A nanobody against a histidine kinase domain: what each replacement does at the interface

The target is a histidine kinase from a Planctomycetaceae bacterium, and the stretch used here may be one domain of it. Histidine kinases are signalling enzymes that pass on a signal by phosphorylating a histidine.

Target sequence: MSENLRFFTSRKHPVWAPIDIAEVVQESLKRVRAYQARRNVHVRCDPLTSVFAYGDQEWITMAVTNLLENAIEHTPSESHYRVTVDVDSRKTRVLVEDQGPGITPGSEYQIFKPFYTTQPGATGLGLANVRRVIEIHGGGIQVANMEHGGALFILKLPRIQAQQAA

The site combines the target's N-terminal segment, from Met1 to about Lys12, with the loop from Lys113 to Leu125 and a nearby helix that includes Ala128, Asn129 and Arg132. Much of it is greasy and aromatic (Phe7, Phe8, Phe115, Tyr116), but positive charges sit among the rings (Arg11, Lys12, Lys113, Arg132). The binder is a nanobody, which meets its target mainly through three loops, CDR1, CDR2 and CDR3. Residues are numbered sequentially along each chain, not by an antibody scheme.

Starting design: QVQLQESGGGLVQAGGSLRLSCAGSGRTFSTFVLAWFRQAPGKEREFVSSISWDGSLTVYRDSVKGRFTIARDNAANAVYLQMNSLKPEDTAVYYCAAFDPDSFGLYWGQGTQVTVSS

The predicted pose of the binder on its target:
Amino acid sequence: MSENLRFFTSRKHPVWAPIDIAEVVQESLKRVRAYQARRNVHVRCDPLTSVFAYGDQEWITMAVTNLLENAIEHTPSESHYRVTVDVDSRKTRVLVEDQGPGITPGSEYQIFKPFYTTQPGATGLGLANVRRVIEIHGGGIQVANMEHGGALFILKLPRIQAQQAA
Amino acid sequence: QVQLQESGGGLVQAGGSLRLSCAGSGRTFSTFVLAWFRQAPGKEREFVSSISWDGSLTVYRDSVKGRFTIARDNAANAVYLQMNSLKPEDTAVYYCAAFDPDSFGLYWGQGTQVTVSS
């Protein structure tokens, strides 16, 4: 059990079902529309192809929504963040790129601790909640700084085939 | 819902100590992750410390490590912040926060003023 999961206990369990990650991303983009407008931040999202995972659709949608909110918060006004959904051999991935200052080197695992934040005015819960939800679903989240600035967050979930979801 | 109420703030000279308390009412927060934040005049609210549901894990802002200690008492439905070796830059309104992982609910107290004089 990861240190992040050890911070929490829960009486509520996921309602497991096949879920389409494209639908999750679409719903999450809807949920952040008002915040995008207030910050004058735009999203770049290529056409989404259905890819499937096993999990609780509401929990995972809340996690992706929190990840998008983090990107919007750190992206400068009049700029954009990017959302991509792809697959590798065993994982479905949601990639979120922002155009903010990036992550302080050496802090990559600290940014996921509940309430931990060096950003004034932030609560430090968004990324911790993302990590908790995704780890409960057998996945993970990683972060890296991009060469030309900003951070890349990679959310991974175990992949299932469309036949199992259908 | 939970309501949070801080207490224990006041005026203290540099080098002194204070102990803040935060009591929960309306419902128990024994399964919640708890934290302290602070806000100085004209500044944004900032993280101070957090504690896991069972008290086994704690996190501190670098500037308070070794001086502040967070603790919780689930039977009393309370969280505490022991503040030692206080400095003028610790002057702020201190807020208790509680996160319910089941509802994703975040609750805040009303705050208690801490003033550290030179």
């Amino acid at each position: 059990m990861s240190e992040n999961l050890r911070f929490f206990t829960s009486r509520k369990h996921p309602v497991w079902a096949p879920i389409d990650i494209a639908e999750v991303v679409q719903e999450s983009l809807k949920r952040v529309r008002a915040y995008q407008a207030r910050r004058n931040v735009h999203v770049r999202c290529d056409p989404l192809t259905s890819v499937f995972a096993y999990g609780d659709q509401e929990w995972i949608t809340m996690a992706v929504t929190n990840l998008l909110e983090n990107a919007i918060e750190h992206t400068p006004s009049e700029s954009h963040y990017r959302v991509t959904v792809d697959v590798d051999s065993r994982k479905t991935r949601v990639l979120v790129e922002d155009q903010g200052p990036g992550i302080t080197p050496g802090s990559e695992y600290q940014i996921f601790k509940p309430f931990y934040t060096t950003q004034p005015g932030a609560t430090g819960l968004g990324l911790a909640n993302v990590r908790r939800v995704i780890e409960i679903h057998g996945g993970g989240i990683q972060v890296a700084n991009m060469e030309h600035g900003g951070a890349l967050f990679i959310l991974k979930l175990p992949r299932i085939q469309a036949q199992q979801a259908a | 819902q939970v309501q949070l109420q801080e207490s224990g703030g006041g005026l203290v000279q540099a080098g002194g100590s204070l102990r803040l308390s935060c009591a929960g009412s309306g419902r128990t927060f024994s399964t919640f992750v708890l934290a302290w934040f602070r806000q100085a005049p004209g500044k944004e609210r900032e993280f101070v410390s957090s504690i896991s549901w069972d008290g086994s894990l704690t996190v501190y802002r670098d500037s308070v490590k070794g001086r502040f200690t967070i603790a919780r008492d689930n039977a009393a439905n309370a969280v505490y912040l022991q503040m030692n070796s206080l400095k003028p830059e610790d002057t702020a309104v201190y807020y208790c926060a509680a996160f319910d992982p089941d509802s994703f609910g975040l609750y805040w107290g009303q705050g208690t003023q801490v003033t550290v004089s030179s």

Both the structures and the outcomes below are computer predictions, judged at the binding interface; nothing has been measured. Each step is compared with the current lead, which changes only when a step is predicted to do better.

Q: Step 1 makes Ser50His + Ser52Arg in the starting design, both in CDR2 of the binder. What does the pair do?

A: It is expected to hurt badly, so the starting design stays the current lead. There, Ser50 hydrogen-bonds to the backbone of the target's Pro114 and rests against Phe115, while Ser52 lies on Phe7. With the pair in place, the model finds no reliable placement, so no new contacts can be read. Both new side chains are much larger than serine, and crowding is a plausible cause, though the two are not separated.

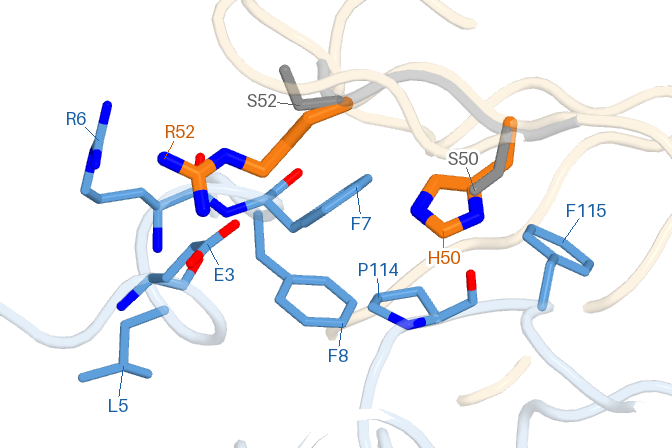
Close-up of Ser50His + Ser52Arg laid onto the earlier design's pose, with the old side chains gray, the new ones orange and target residues including Phe7, Pro114 and Phe115 blue. The close-ups each come from a single predicted structure, whose polar contacts are dashed; a bond that most other predictions lack is treated as absent in the text.

Q: Step 2 makes Leu57Glu, also in CDR2. Does the acidic side chain suit this spot?

A: Yes: the modelled interface improves, and the Glu57 design becomes the current lead. Leu57 lies against the target's Glu3, Arg6 and Phe7; Glu57 instead forms a salt bridge with Lys113. The whole pose shifts as well. Val33 and Phe99 now reach Pro114 and Phe104 reaches Arg132, while Thr31 leaves Thr9 and Val33 leaves Phe7 and Phe8. The pairing of opposite charges probably contributes to the gain.

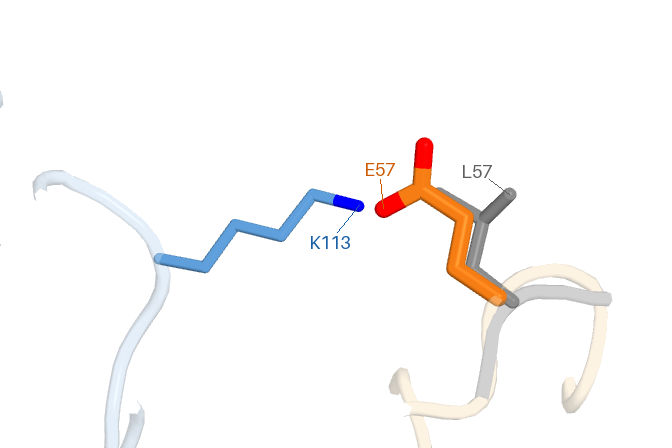
Close-up of Leu57Glu, with the old binder laid onto the new pose and the target's Lys113 drawn.

Q: Step 3 makes Val33Ala in CDR1 + Asp102Ser in CDR3. How does the current lead respond?

A: The pair is expected to make little difference, and the lead is kept. Ala33 still rests on the target's Pro114 and Phe115, as Val33 does. At 102, a glancing touch on Arg132 becomes an equally light one on Lys12, and the binder's Glu44 loses its contact with Gly121. Alanine, though smaller, is still nonpolar, which may be enough beside Pro114 and Phe115.

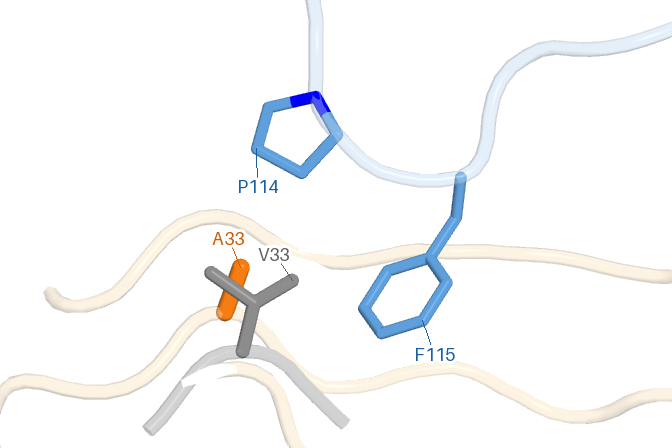
Close-up of Val33Ala, with the target's Pro114 and Phe115 drawn.

Q: Step 4 makes Ala97Met in CDR3. What does a longer side chain do here?

A: It is predicted to diminish binding severely, and the lead is unchanged. Ala97 sits directly against the target's Phe115. The model cannot place the methionine version dependably, so its contacts are unknown. Methionine is nonpolar like alanine but considerably bigger, so lack of room is the likelier problem.

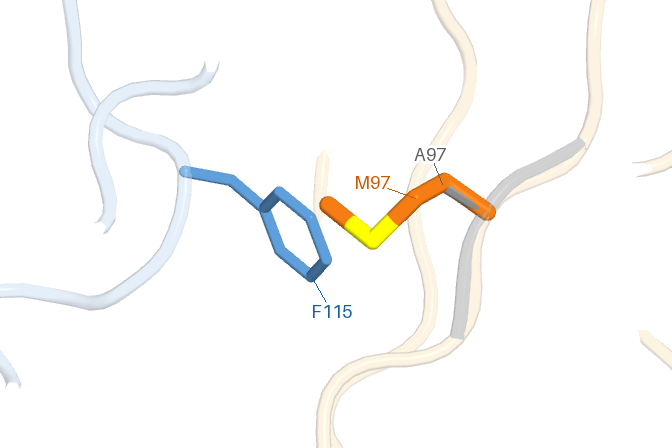
Close-up of Ala97Met laid onto the earlier design's pose, with the target's Phe115 drawn.

Q: Step 5 makes Val33Tyr in CDR1 + Phe104Arg + Leu106Val, the last two in CDR3. What is the combined effect?

A: The design comes out about level by the model, so the lead stays. Tyr33 keeps Val33's contacts with Pro114 and Phe115. Phe104 spans the target's Phe7, Trp59, Asn129, Arg132 and Val133, whereas Arg104 keeps only Trp59 and sits near the like-charged Arg132. Val106 holds on to Leu125 but gives up Phe115. Elsewhere, Phe47 gains Tyr116 and Val59 gains Lys113, which may offset those losses.

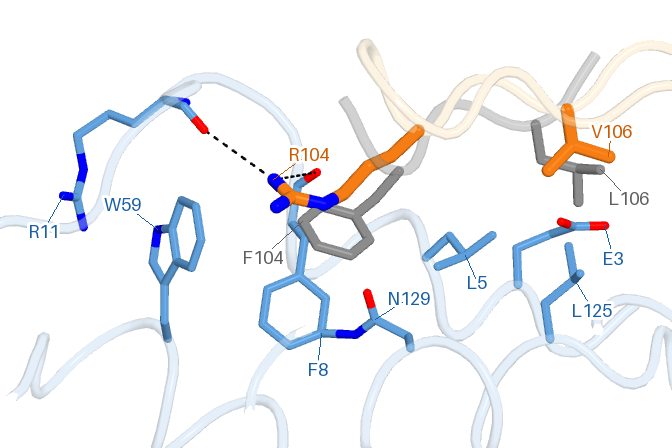
Close-up of Phe104Arg + Leu106Val, with target residues including Trp59, Leu125 and Asn129 drawn.

Q: Step 6 makes Ser50Leu in CDR2 + Phe104Val in CDR3. How does this pair fare?

A: It is much less likely to bind, by the model, and is not carried forward. In the lead, Ser50 only grazes Pro114 and Phe115, while Phe104 makes its broad contact around Trp59 and Arg132. The altered design has no dependable pose to compare. Leucine is larger than serine and may crowd position 50, but Val104 could equally be responsible.

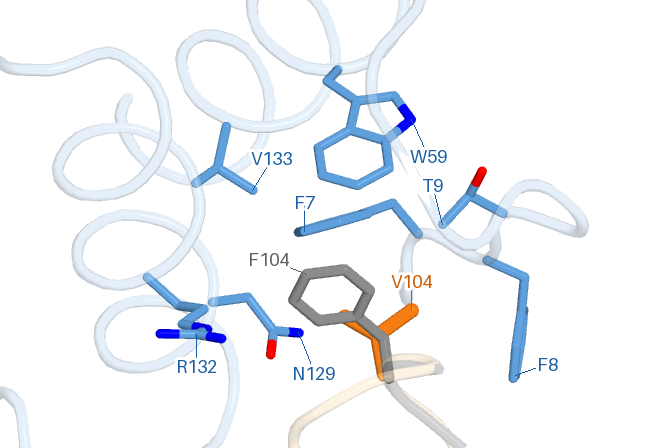
Close-up of Phe104Val laid onto the earlier design's pose, with target residues including Phe7, Trp59, Asn129 and Arg132 drawn.

Q: Step 7 makes Phe104Arg alone, in CDR3. What happens without any partner replacement?

A: This one is expected to hurt, and the lead holds. Phe104's wide packing, from Phe7 to Val133, gives way to a hydrogen bond between Arg104 and the target's Asn129. Exchanging an aromatic ring for a charged chain costs nonpolar contact, which may matter, but step 5 carries the same arginine without a predicted loss. The effect therefore seems to depend on the surrounding residues.

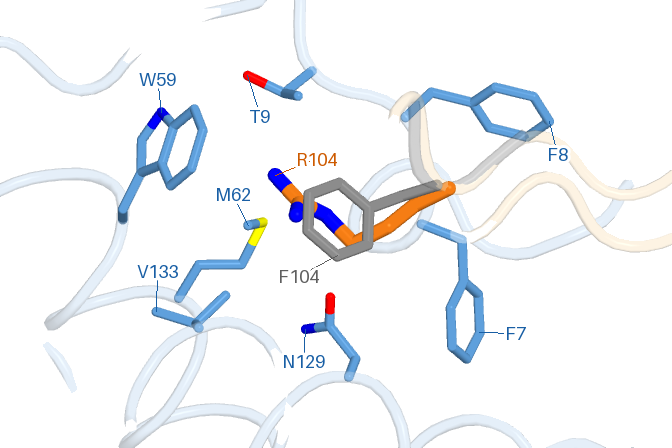
Close-up of Phe104Arg, with target residues including Phe7, Trp59 and Asn129 drawn.

Q: Step 8 makes Ala98Tyr in CDR3, next door to Ala97. Can this position take a large aromatic residue?

A: Apparently not: the modelled interface deteriorates drastically, and the lead remains. Ala98 makes only a marginal contact with the target's Phe115. With tyrosine there, no trustworthy pose emerges. Tyrosine is far bulkier than alanine, so a shortage of space is a reasonable inference.

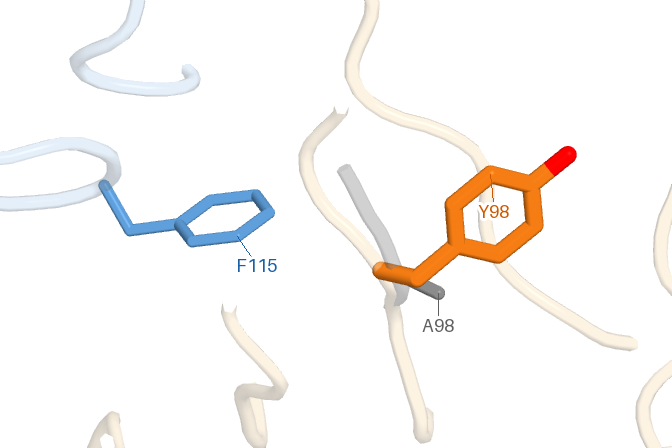
Close-up of Ala98Tyr laid onto the earlier design's pose, with the target's Phe115 drawn.

Q: Step 9 makes Val33Thr in CDR1 + Phe99Ile in CDR3. What becomes of the interface?

A: The pair is predicted to diminish binding by a wide margin, so the lead is kept. Val33 rests on Pro114 and Phe115; Phe99 covers those two and Leu125. Neither replacement has a pose that can be relied on. Isoleucine lacks the aromatic ring of Phe99, a possible cause, but this step cannot separate it from Thr33.

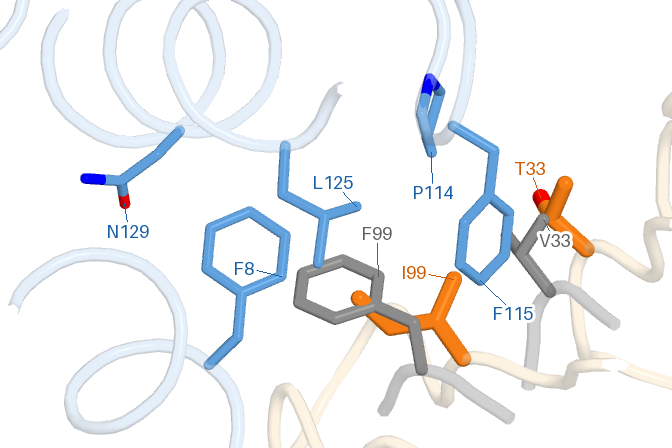
Close-up of Val33Thr + Phe99Ile, with target residues including Pro114, Phe115 and Leu125 drawn.

Q: Step 10 makes Asp102Pro + Ser103Met, neighbours in CDR3. Do they help or hurt?

A: They are expected to hurt a great deal, and the lead does not change. Yet the contacts look harmless. Pro102 grazes the target's Arg132 just as Asp102 does, and Met103 gains contact with Lys12 where Ser103 has no lasting partner. Nothing in these contacts explains the drop, nor which replacement causes it.

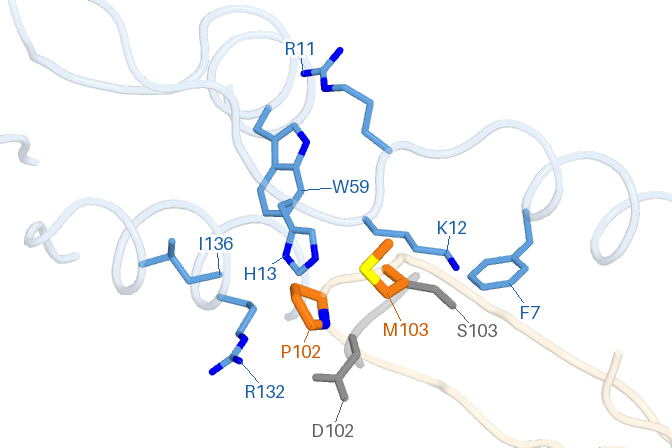
Close-up of Asp102Pro + Ser103Met, with target residues including Lys12 and Arg132 drawn.

Q: Step 11 makes Ser50Thr in CDR2. How does this modest enlargement behave?

A: By the model it is neither more nor less likely to bind, so the lead stays. Ser50 touches Pro114 and Phe115 lightly, while Thr50 settles more firmly on Phe115, and Phe47 picks up Tyr116. Threonine is only a little larger than serine and also carries a hydroxyl, which may be why it is tolerated.

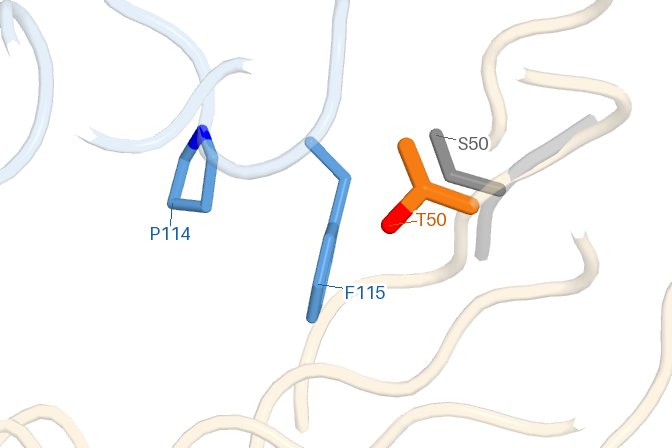
Close-up of Ser50Thr, with the target's Pro114 and Phe115 drawn.

Q: Step 12 makes Asp102Glu in CDR3, keeping the negative charge. Does the extra length matter?

A: Hardly at all: predicted binding is essentially unchanged, and the lead stands. Asp102's faint touch on the target's Arg132 disappears, and Glu102 finds no steady partner. A contact that slight probably contributes little in this pose.

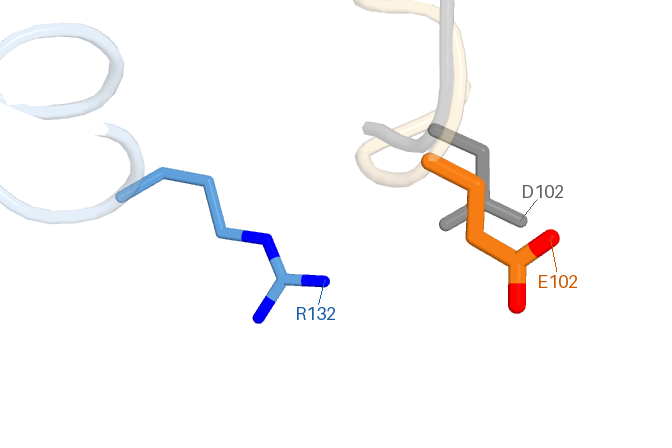
Close-up of Asp102Glu, with the target's Arg132 drawn.

Q: Step 13 makes Glu57Ile in CDR2 + Ser103Thr in CDR3. What follows?

A: The modelled interface deteriorates, and the lead is retained. The salt bridge from Glu57 to Lys113 is gone, and Ile57 lies on Glu3, Arg6 and Phe7, just as the original leucine did. The pose shifts back too: Thr31 regains Thr9 and Val33 regains Phe7 and Phe8, while the contacts of Val33 and Phe99 with Pro114, and of Phe104 with Arg132, are lost. Residue 103 has no steady contact either way, so the lost charge pairing is the likelier reason.

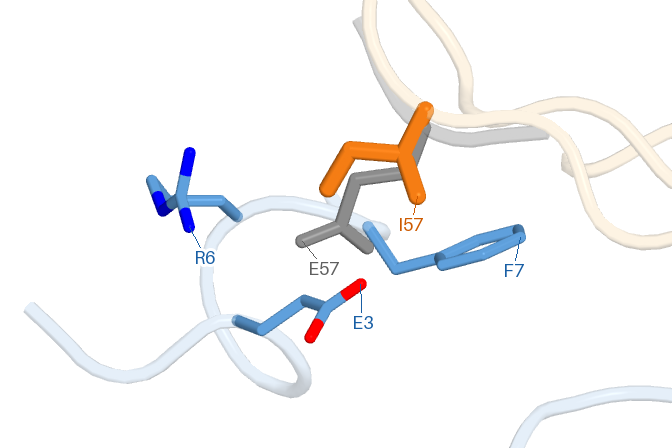
Close-up of Glu57Ile, with the old binder laid onto the new pose and the target's Glu3, Arg6 and Phe7 drawn.

Q: Step 14 makes Phe104Leu in CDR3. Is a smaller nonpolar side chain an adequate stand-in?

A: No, it is far less likely to bind, by the model, and the lead is unaffected. Leu104 keeps Asn129 and Arg132 and gains Phe8, but loses Phe7, Trp59 and Val133. Val59 also parts from Tyr116. The packing is reduced, yet the contacts do not show why the predicted loss is so large.

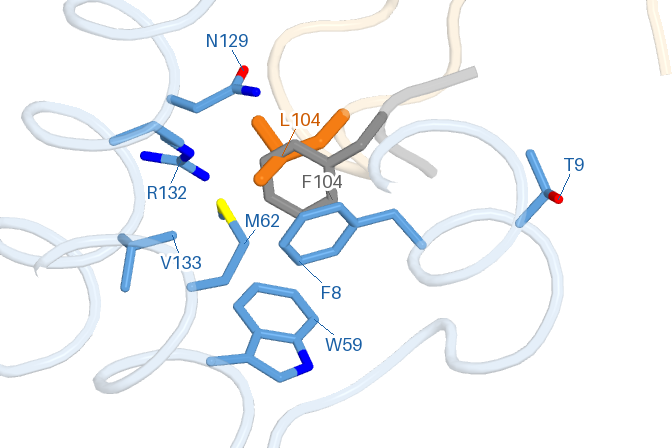
Close-up of Phe104Leu, with target residues including Phe8, Trp59, Asn129 and Arg132 drawn.

Q: Step 15 makes Ala97Asn + Phe99Asp + Phe104Met, all in CDR3. What does the trio do?

A: It is expected to hurt severely, and the lead carries on. Ala97 and Phe99 both meet Phe115, with Phe99 also on Pro114 and Leu125, while Phe104 covers the Trp59 and Arg132 area. The model gives no pose firm enough to interpret. Asp99 would put a charge among nonpolar neighbours, one plausible fault, but the three effects cannot be told apart.

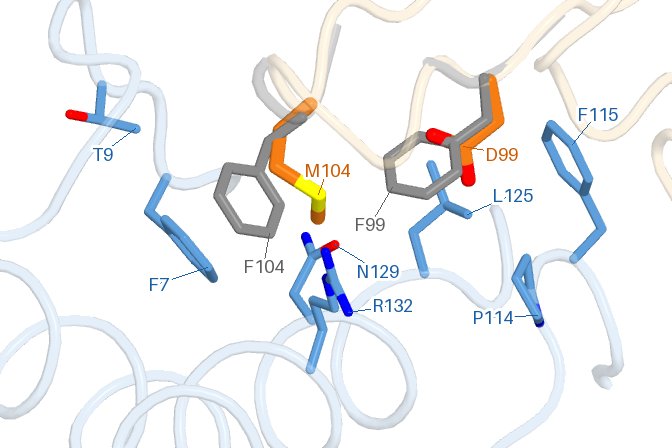
Close-up of Phe99Asp + Phe104Met laid onto the earlier design's pose, with target residues including Pro114, Phe115, Leu125 and Arg132 drawn.

Q: Step 16 makes Phe104Asn in CDR3. What does a small polar residue do at this position?

A: Predicted binding stays about where it was, and so does the lead. Asn104 abandons all of Phe104's former partners and rests on Phe8 instead, while Phe47 gains Tyr116. The contacts do not explain why asparagine is tolerated when leucine is not. Lost packing at 104 is evidently not the whole story.

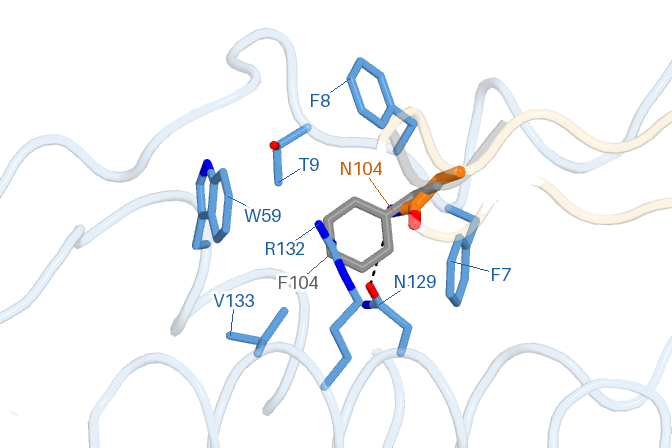
Close-up of Phe104Asn, with target residues including Phe7, Phe8, Trp59 and Arg132 drawn.

Q: Step 17 makes Pro101Trp + Phe104Arg + Leu106Val, all in CDR3. How does this combination compare?

A: It is predicted to boost binding, and it becomes the current lead. Pro101 only brushes Arg132, whereas Trp101 lies across Phe8, Ala128, Asn129 and Arg132. Arg104 now hydrogen-bonds to the backbone of Thr9 and Arg11 and rests against Lys12. Val106 keeps Leu106's contacts with Phe115 and Leu125, and Phe47 gains Tyr116. The large aromatic Trp101 may fill the area Phe104 gives up, but no step tests it alone.

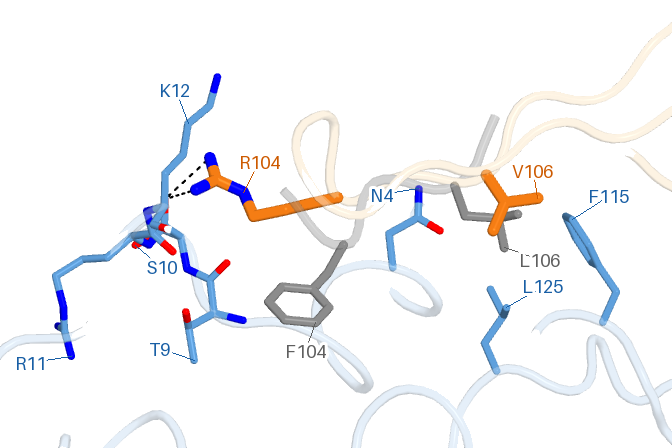
Close-up of Phe104Arg + Leu106Val, with target residues including Thr9, Arg11, Lys12, Phe115 and Leu125 drawn.

Q: Step 18 makes Phe32His in CDR1 + Gly105Lys in CDR3. What do these two add?

A: The pair is expected to help, and it replaces the current lead. Residue 32 has no steady target contact before or after. Gly105 just reaches Asn4, while Lys105 lightly touches Ser2, Glu3 and Asn4; Val106 loses Leu125. Lysine's positive charge near the acidic Glu3 may be favorable, but the contacts are slight and the two replacements are not separated.

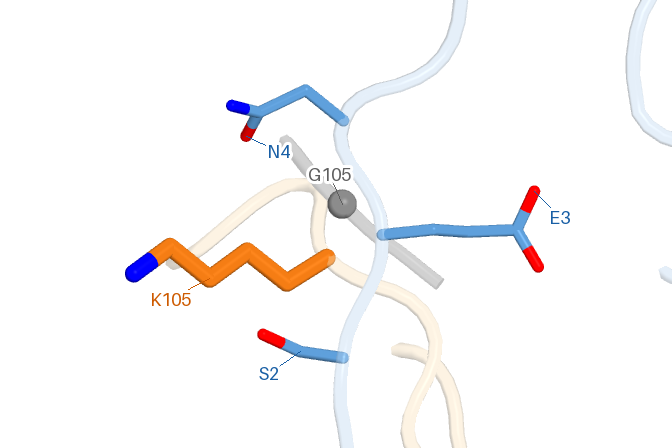
Close-up of Gly105Lys, with the target's Ser2, Glu3 and Asn4 drawn.

The best design overall is therefore the one from step 18. It combines Phe32His, Leu57Glu, Pro101Trp, Phe104Arg, Gly105Lys and Leu106Val, and is predicted to bind far better than the starting design.

Final design: QVQLQESGGGLVQAGGSLRLSCAGSGRTFSTHVLAWFRQAPGKEREFVSSISWDGSETVYRDSVKGRFTIARDNAANAVYLQMNSLKPEDTAVYYCAAFDWDSRKVYWGQGTQVTVSS

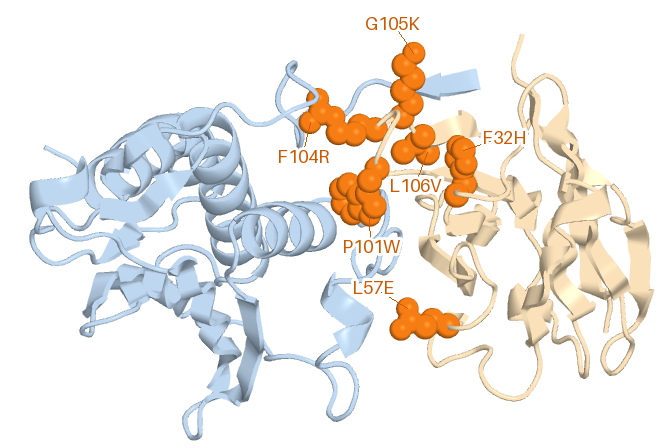
The whole final complex, with the target pale blue, the binder pale orange and the side chains that differ from the start shown as orange spheres.

What does this target want from a binder? The predictions favor an acidic residue at 57, where glutamate meets Lys113; both nonpolar residues seen there do worse, though isoleucine was tried with a second replacement. Around Phe115, they favor small side chains. Alanine at 97 and 98 should stay, since Met97 and Tyr98 each hurt badly alone, and position 50 accepts serine or threonine, while His50 and Leu50 appear only in failing pairs. Phe99 is best kept aromatic, with the caution that its replacements were never tested alone. Position 33 looks more forgiving, as alanine and tyrosine both hold level in combinations.

Toward the helix, a broad aromatic residue at 101 looks promising, and Arg104 seems to work in its company, reaching the backbone of Thr9 and Arg11. Without Trp101, Arg104 gives no predicted gain, and leucine at 104 is best avoided. Position 102 tolerates serine or glutamate, but proline there with methionine at 103 is a pair to avoid. A lysine at 105, near Glu3, is worth keeping, though its share of the final gain is unproven. The framework residues Phe37, Arg45 and Phe47 also line the modelled interface, against Phe115, Gly121, Thr123 and Tyr116, but they were never varied, so their importance remains untested.